On farnesyl diphosphate synthase, the surface this binder covers is a mostly helical patch of leucines, isoleucines and aromatic rings, bordered by acidic side chains. The binder is an 80-residue minibinder that lays its second and third helices across it. All structures and outcomes described here are computed predictions, and none has been checked at the bench.

Target sequence: MYLAGIEGEKEHTNAKKILLEIGELFQTQDDYLDLFGDPSVTGKIGTDIHDSKCSWLVIQYLQRTSPEQRHILQENYGQKEAEKVARVKTLYEELNLQAMFTQYEEDCYSHLLSLIEQCSSPLPPAIFLRLAR

Starting binder: IEELFKEFIEKAAKNGDPEELFKGLLKLIKKFLKEWRKVRKKGGNDKEFKKFLRLRKKLLRLIDSFVEILYRRYRERILR

On helix 2, the binder's Leu26, Ile29 and Leu33 cover a hydrophobic strip that includes target Ile18, Ile22, Leu112 and Ile116, while its Arg37 and Arg40 pair with target Glu106 and Glu105. On helix 3, binder Arg56 engages target Phe26, Gln29 and Asp30. Each round makes substitutions in the best design so far, the incumbent, and is judged against it.

Round 1 combines p.Lys30Arg, p.Phe32Trp and p.Lys50Arg, and predicted affinity is about unchanged. Binder position 30 still rests against target Ile116, and the larger ring at 32 still meets target Phe26. Arg50 stays on target Val41, though without the lysine's hydrogen bond to the Ser40 backbone. Similar side chains do similar jobs, and the starting design stays.

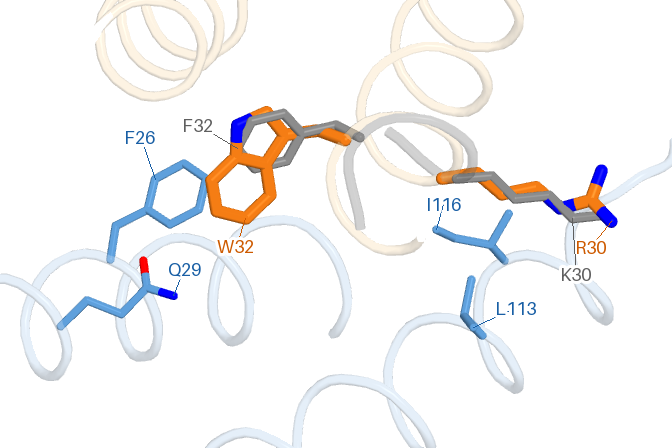
Substitutions p.Lys30Arg and p.Phe32Trp, with old side chains gray, new ones orange, and target Phe26, Gln29, Leu113 and Ile116 blue. Here and below, any dashes link polar atoms that lie close in one sampled model; a bond that most other predictions lack is treated as absent in the text.

Round 2 tries p.Phe32Trp and p.Lys50Arg, and scores level with the incumbent. Tryptophan again takes over the contact with target Phe26, and this time Arg50 reproduces both of the lysine's interactions, with target Ser40 and Val41. Neither substitution is kept.

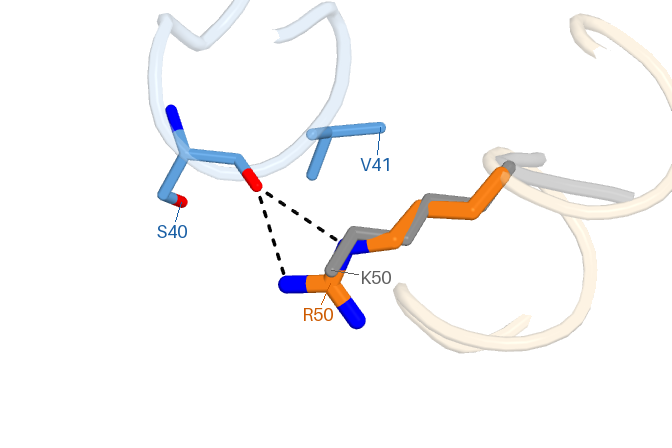
Substitution p.Lys50Arg beside target Ser40 and Val41.

In round 3, p.Phe22Trp and p.Lys50Arg make no appreciable difference to the prediction. Binder Phe22 lies against target Ala15, and the tryptophan extends that reach to Leu19, Cys119 and Pro122, while Arg50 behaves like the lysine. Touching more of the target does not automatically improve a design, and the incumbent stands.

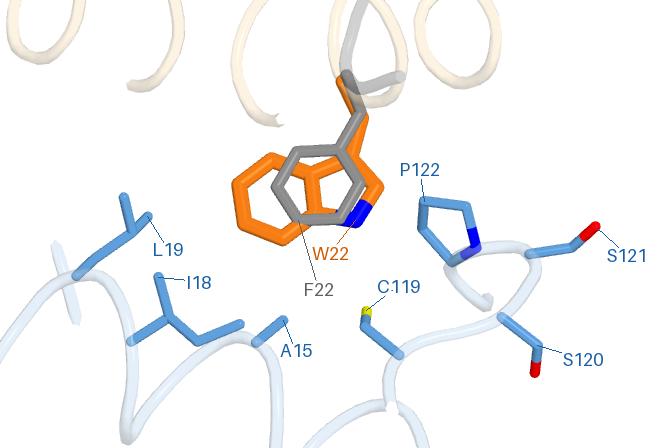
Substitution p.Phe22Trp among target Ala15, Leu19, Cys119 and Pro122.

Round 4 brings p.Trp36Tyr, p.Lys50Arg and p.Leu60Arg, and predicted affinity rises. Binder Leu60 only leaned on target Phe26; arginine keeps that contact and adds a salt bridge to target Asp30. A long hydrocarbon stem with a charged tip suits a ring lying next to an acid, which may explain the gain. Tyr36, meanwhile, gives up the tryptophan's hydrogen bonds to target Glu105 and Tyr109 and only grazes the surface, and Arg50 preserves the lysine's contacts. No substitution is isolated here, and all three pass into the new incumbent.

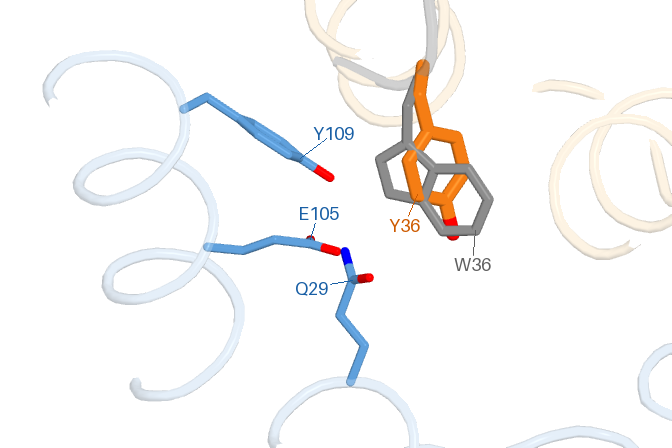
Substitution p.Trp36Tyr near target Gln29, Glu105 and Tyr109.

Round 5, with p.Leu26Asp and p.Tyr36Met, scores far below the incumbent. Binder Leu26 sat among target Ile18, Ile116 and Cys119, whereas aspartate leaves them for a hydrogen bond to Ser120. Met36 finds target Phe26 and Tyr109, but the binder shifts and its Glu19 and Phe32 lose packing contacts. Placing a charge on a hydrophobic patch is the likely problem, although the methionine may contribute.

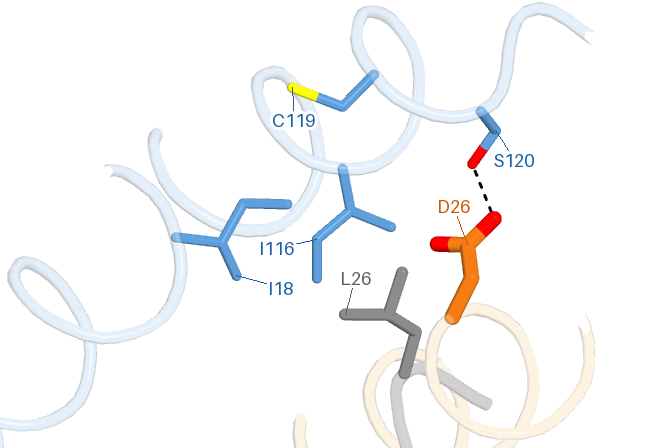
Substitution p.Leu26Asp with target Ile18, Ile116, Cys119 and Ser120.

Round 6 pairs p.Arg50Asn with p.Leu59Met, a combination expected to hurt. The short asparagine bonds to the backbone of target Val41, in place of the arginine's packing on that residue and its bond to Ser40. Met59 touches target Phe26 as the leucine did. Lost reach at position 50 is a plausible cause, and binder Leu53 also slips off Val41.

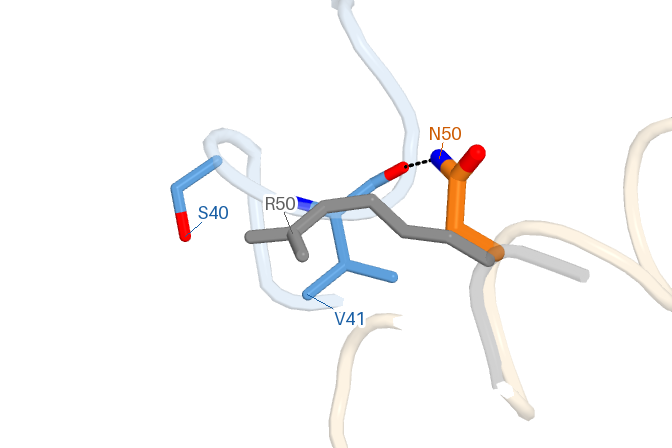
Substitution p.Arg50Asn next to target Ser40 and Val41.

Round 7 introduces p.Phe32Trp and p.Val67Arg, and the design scores above the incumbent. The local contacts do little to explain why: Trp32 stays on target Phe26, and Arg67 trades the valine's packing on target Leu131 for glancing contact with Leu131, Ala132 and Arg133. Elsewhere, binder Pro18, Glu19 and Phe22 gain contact with target Phe128, while binder Phe66 and Leu70 leave target Leu123. The benefit may come from this rearrangement. Both substitutions are carried forward.

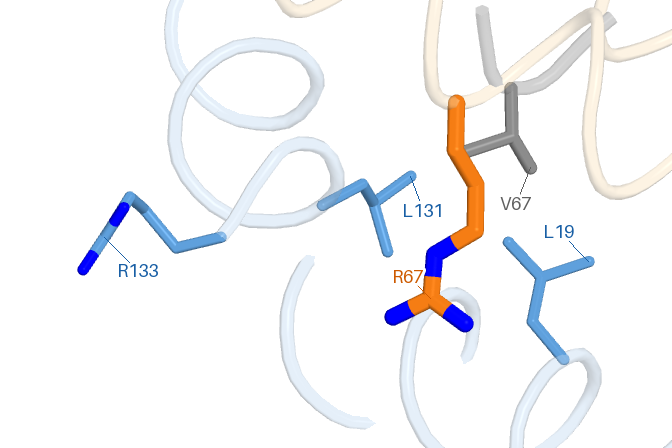
Substitution p.Val67Arg near target Leu19, Leu131 and Arg133.

With p.Lys41Arg and p.Arg56Lys in round 8, predicted affinity holds steady. Arg41 forms a salt bridge with target Glu106, which the lysine hardly reached. Lys56 retains the arginine's hydrogen bonds to target Gln29 and the Phe26 backbone, along with the salt bridge to Asp30, so either long, positive side chain seems to serve. The incumbent is unchanged.

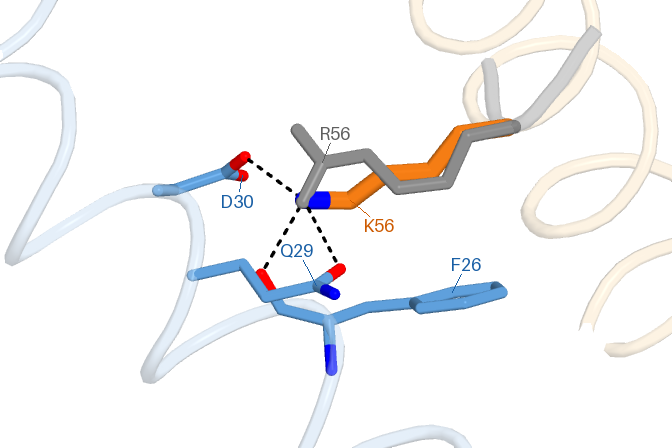
Substitution p.Arg56Lys with target Phe26, Gln29 and Asp30.

Round 9 makes p.Glu19Lys, p.Arg56Ile and p.Tyr74Leu, and predicted affinity falls steeply. The variant cannot be placed reliably on the target, so only the old contacts offer clues. Binder Glu19 touched target Pro122 and Phe128 and bonded to the Leu123 backbone, and binder Tyr74 lay on target Leu129. Isoleucine at 56 could make none of the arginine's polar interactions, which makes it a suspect alongside the charge reversal at 19.

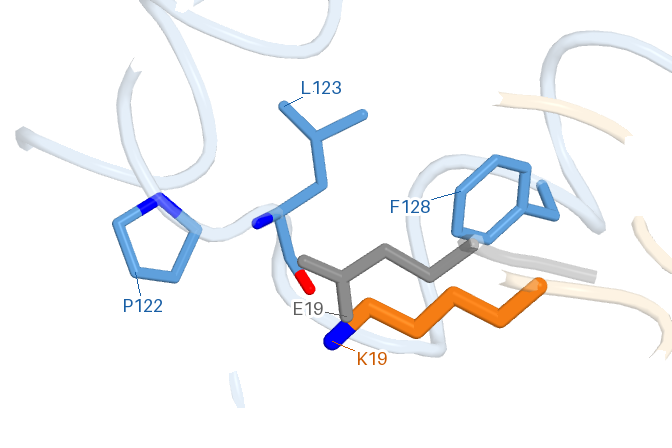
Substitution p.Glu19Lys, laid onto the earlier design's pose, with target Pro122, Leu123 and Phe128.

Round 10 tests p.Leu33Phe, p.Arg40Tyr and p.Phe49Tyr, which together are expected to hurt badly. The ring at binder position 33 keeps target Tyr109 and Leu112 and reaches Leu25, but loses Ile22 and Leu113. Tyr40 exchanges the salt bridge to target Glu105 for contact with Thr102 and a hydrogen bond to Glu106, while position 49 remains peripheral. Binder Ile29 and Lys34 lose contacts too, suggesting that helix 2 sits less snugly.

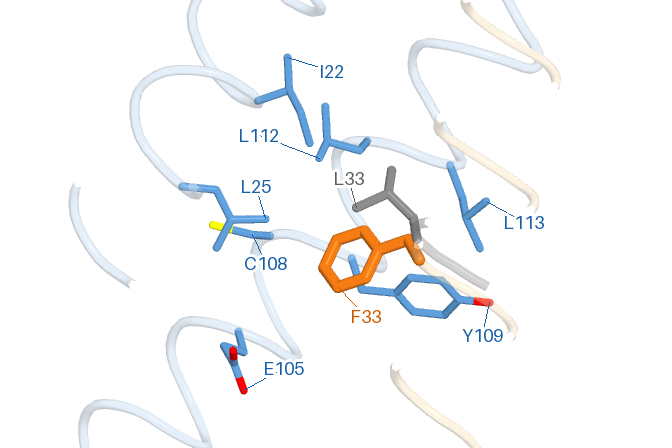
Substitution p.Leu33Phe among target Ile22, Leu25, Tyr109, Leu112 and Leu113.

In round 11, p.Leu33Val, p.Arg56Ile and p.Arg67Tyr put the design far below the incumbent. No dependable bound arrangement emerges. Arg67 had little contact to lose, so the likelier causes are the shortening of binder Leu33, which spanned target Ile22, Tyr109, Leu112 and Leu113, and the removal of the polar tip at 56.

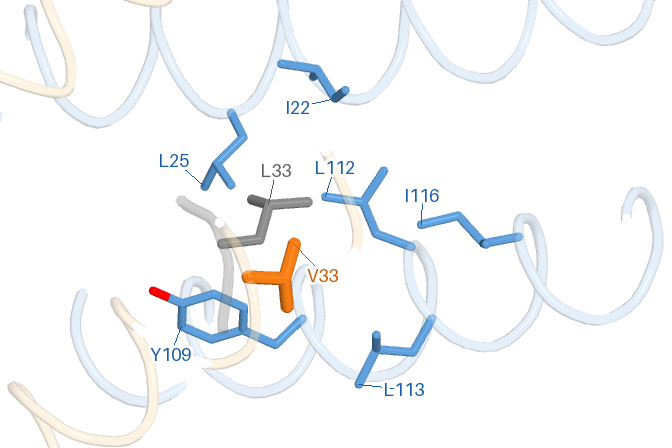
Substitution p.Leu33Val with target Ile22, Tyr109, Leu112 and Leu113.

Round 12 combines p.Lys30Met, p.Arg67Lys and p.Tyr74Leu, and scores on a par with the incumbent. Met30 drops a salt bridge to target Glu117 but touches Leu113 as well as Ile116. Lys67 remains marginal, and Leu74 merely brushes target Leu129, where the tyrosine rested. Nothing is kept, but the result suggests that p.Tyr74Leu was not the main trouble in round 9.

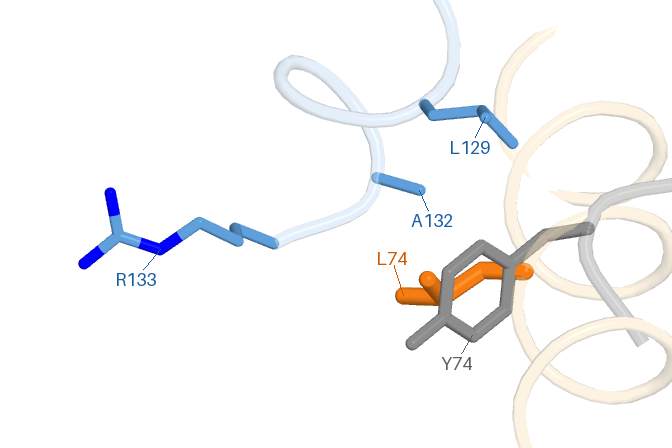
Substitution p.Tyr74Leu beside target Leu129, Ala132 and Arg133.

Round 13 applies p.Lys30Arg and p.Lys41Arg, with essentially no change in predicted affinity. Arg30 stays on target Ile116 but loses the salt bridge to Glu117, while Arg41 gains one to target Glu106. The two may cancel, or neither may matter much. The incumbent remains.

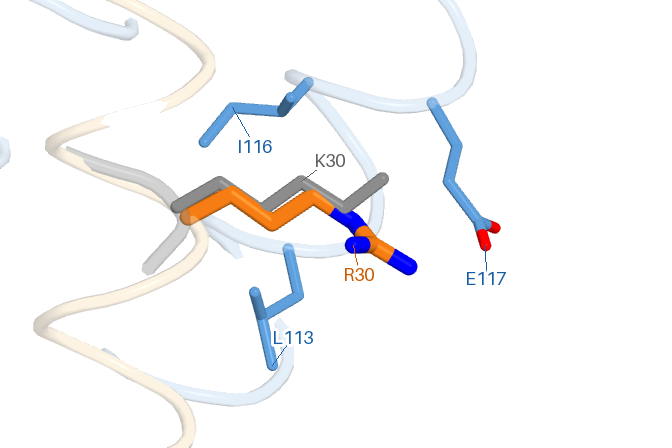
Substitution p.Lys30Arg near target Leu113, Ile116 and Glu117.

Round 14, with p.Ile9Val and p.Lys30Arg, roughly ties with the incumbent and does not replace it. Binder position 9, on helix 1, has no consistent contact with the target in either form. Arg30 again keeps target Ile116 and forgoes Glu117, so that salt bridge appears dispensable.

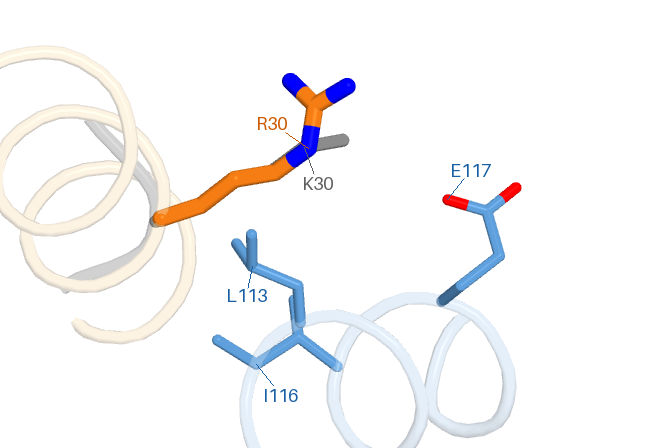
Target Leu113, Ile116 and Glu117 around substitution p.Lys30Arg.

Round 15 brings p.Arg37Lys, p.Arg40Asn and p.Arg67His, and predicted affinity falls. Lys37 still lies on target Tyr109 but lacks the arginine's salt bridge to Glu106 and hydrogen bond to Ser110. Asn40 reduces the salt bridge with target Glu105 to a hydrogen bond, and His67 settles on target Ala132. Giving up both charge pairs at this acidic edge is the most natural explanation.

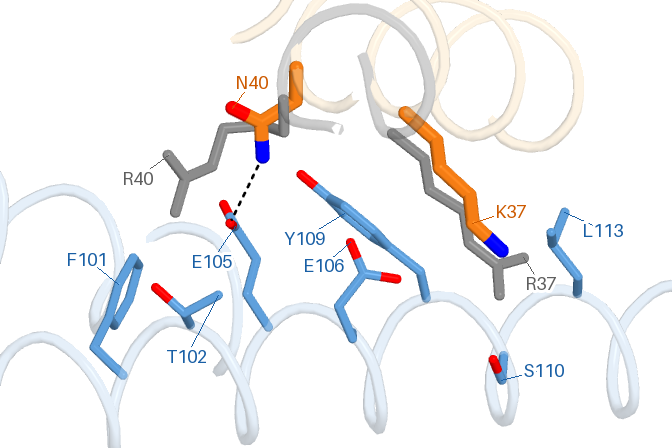
Substitutions p.Arg37Lys and p.Arg40Asn with target Glu105, Glu106, Tyr109 and Ser110.

In round 16, p.Leu25Val, p.Leu33Ala and p.Tyr71Gly are together expected to hurt. Binder Ala33 reaches only target Tyr109, losing Ile22, Leu112 and Leu113. Binder positions 25 and 71 had scant contact beforehand, which points toward position 33, though valine and glycine could also weaken the binder's own helices.

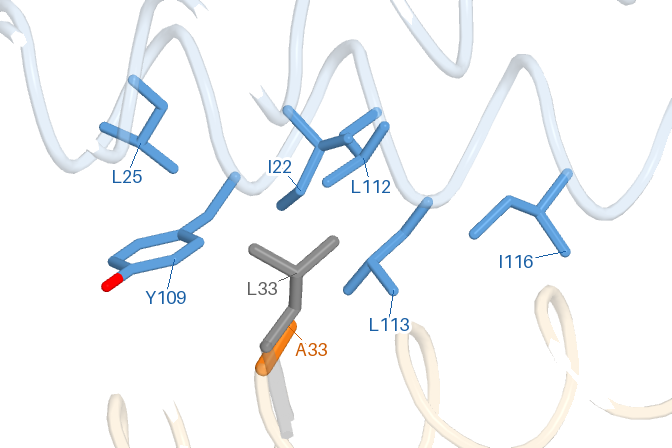
Substitution p.Leu33Ala among target Ile22, Tyr109, Leu112 and Leu113.

Round 17 tries p.Lys34Leu, p.Tyr36Met and p.Arg56His, and scores far below the incumbent. Leu34 keeps the contact with target Leu113, and Met36 rests on target Tyr109. His56 still meets target Phe26 and Gln29, but this shorter, mostly neutral side chain loses the Asp30 salt bridge and the bond to the Phe26 backbone. Binder Arg60 loses its own bond to that backbone. Disruption of this cluster probably contributes, although Met36 also appeared in round 5 and cannot be cleared.

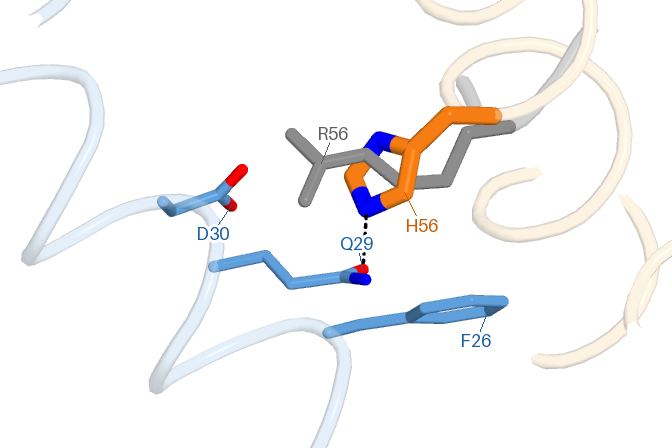
Substitution p.Arg56His beside target Phe26, Gln29 and Asp30.

Round 18 makes p.Lys34Tyr, p.Tyr36Arg and p.Arg60Phe, and predicted affinity drops sharply. Tyr34 stays on target Leu113, and Arg36 adds a salt bridge to target Glu105 and a hydrogen bond to Tyr109. Phe60 touches target Phe26 but can neither bond to its backbone nor pair with Asp30. That loss fits the reading of round 4, though the other substitutions may share the blame, since binder Leu33 also comes away from target Ile22.

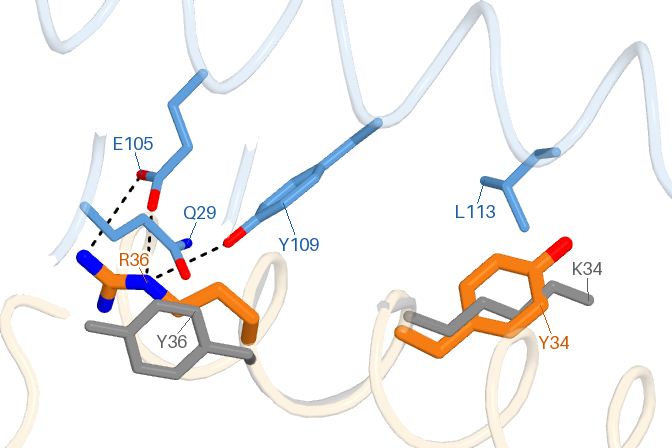
Substitutions p.Tyr36Arg and p.Lys34Tyr with target Gln29, Glu105, Tyr109 and Leu113.

The best design overall is the incumbent from round 7, carrying p.Phe32Trp, p.Trp36Tyr, p.Lys50Arg, p.Leu60Arg and p.Val67Arg. It scores above the start, and its interface is predicted with confidence.

Final binder: IEELFKEFIEKAAKNGDPEELFKGLLKLIKKWLKEYRKVRKKGGNDKEFRKFLRLRKKLRRLIDSFREILYRRYRERILR

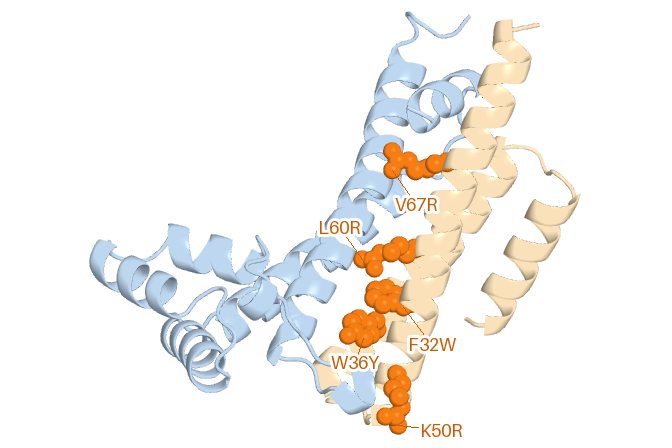
The whole final complex, with the target pale blue, the binder pale orange and side chains that differ from the start as orange spheres.

For this target, the predictions favor a well-fitted hydrophobic center flanked by long, positive side chains, with the caveat that substitutions were always judged in groups. On helix 2, binder Leu26, Ile29 and Leu33 cover the nonpolar strip, and Arg37 and Arg40 meet target Glu106 and Glu105. Around target Phe26 and Asp30, the favored binder has an aromatic ring at 32, arginine or lysine at 56, and arginine at 60. Lysine or arginine at 50 reaches target Ser40 and Val41, while binder Pro18, Glu19 and Phe22 gather around target Phe128.

Binder positions 30, 41 and 74 look more forgiving, and extra contacts at 22 or 36 bring no evident reward. The changes to avoid, on these predictions, are an acid at 26, a smaller or aromatic residue at 33, methionine or arginine at 36, asparagine at 50, and anything that breaks the salt bridges made by 37, 40, 56 and 60.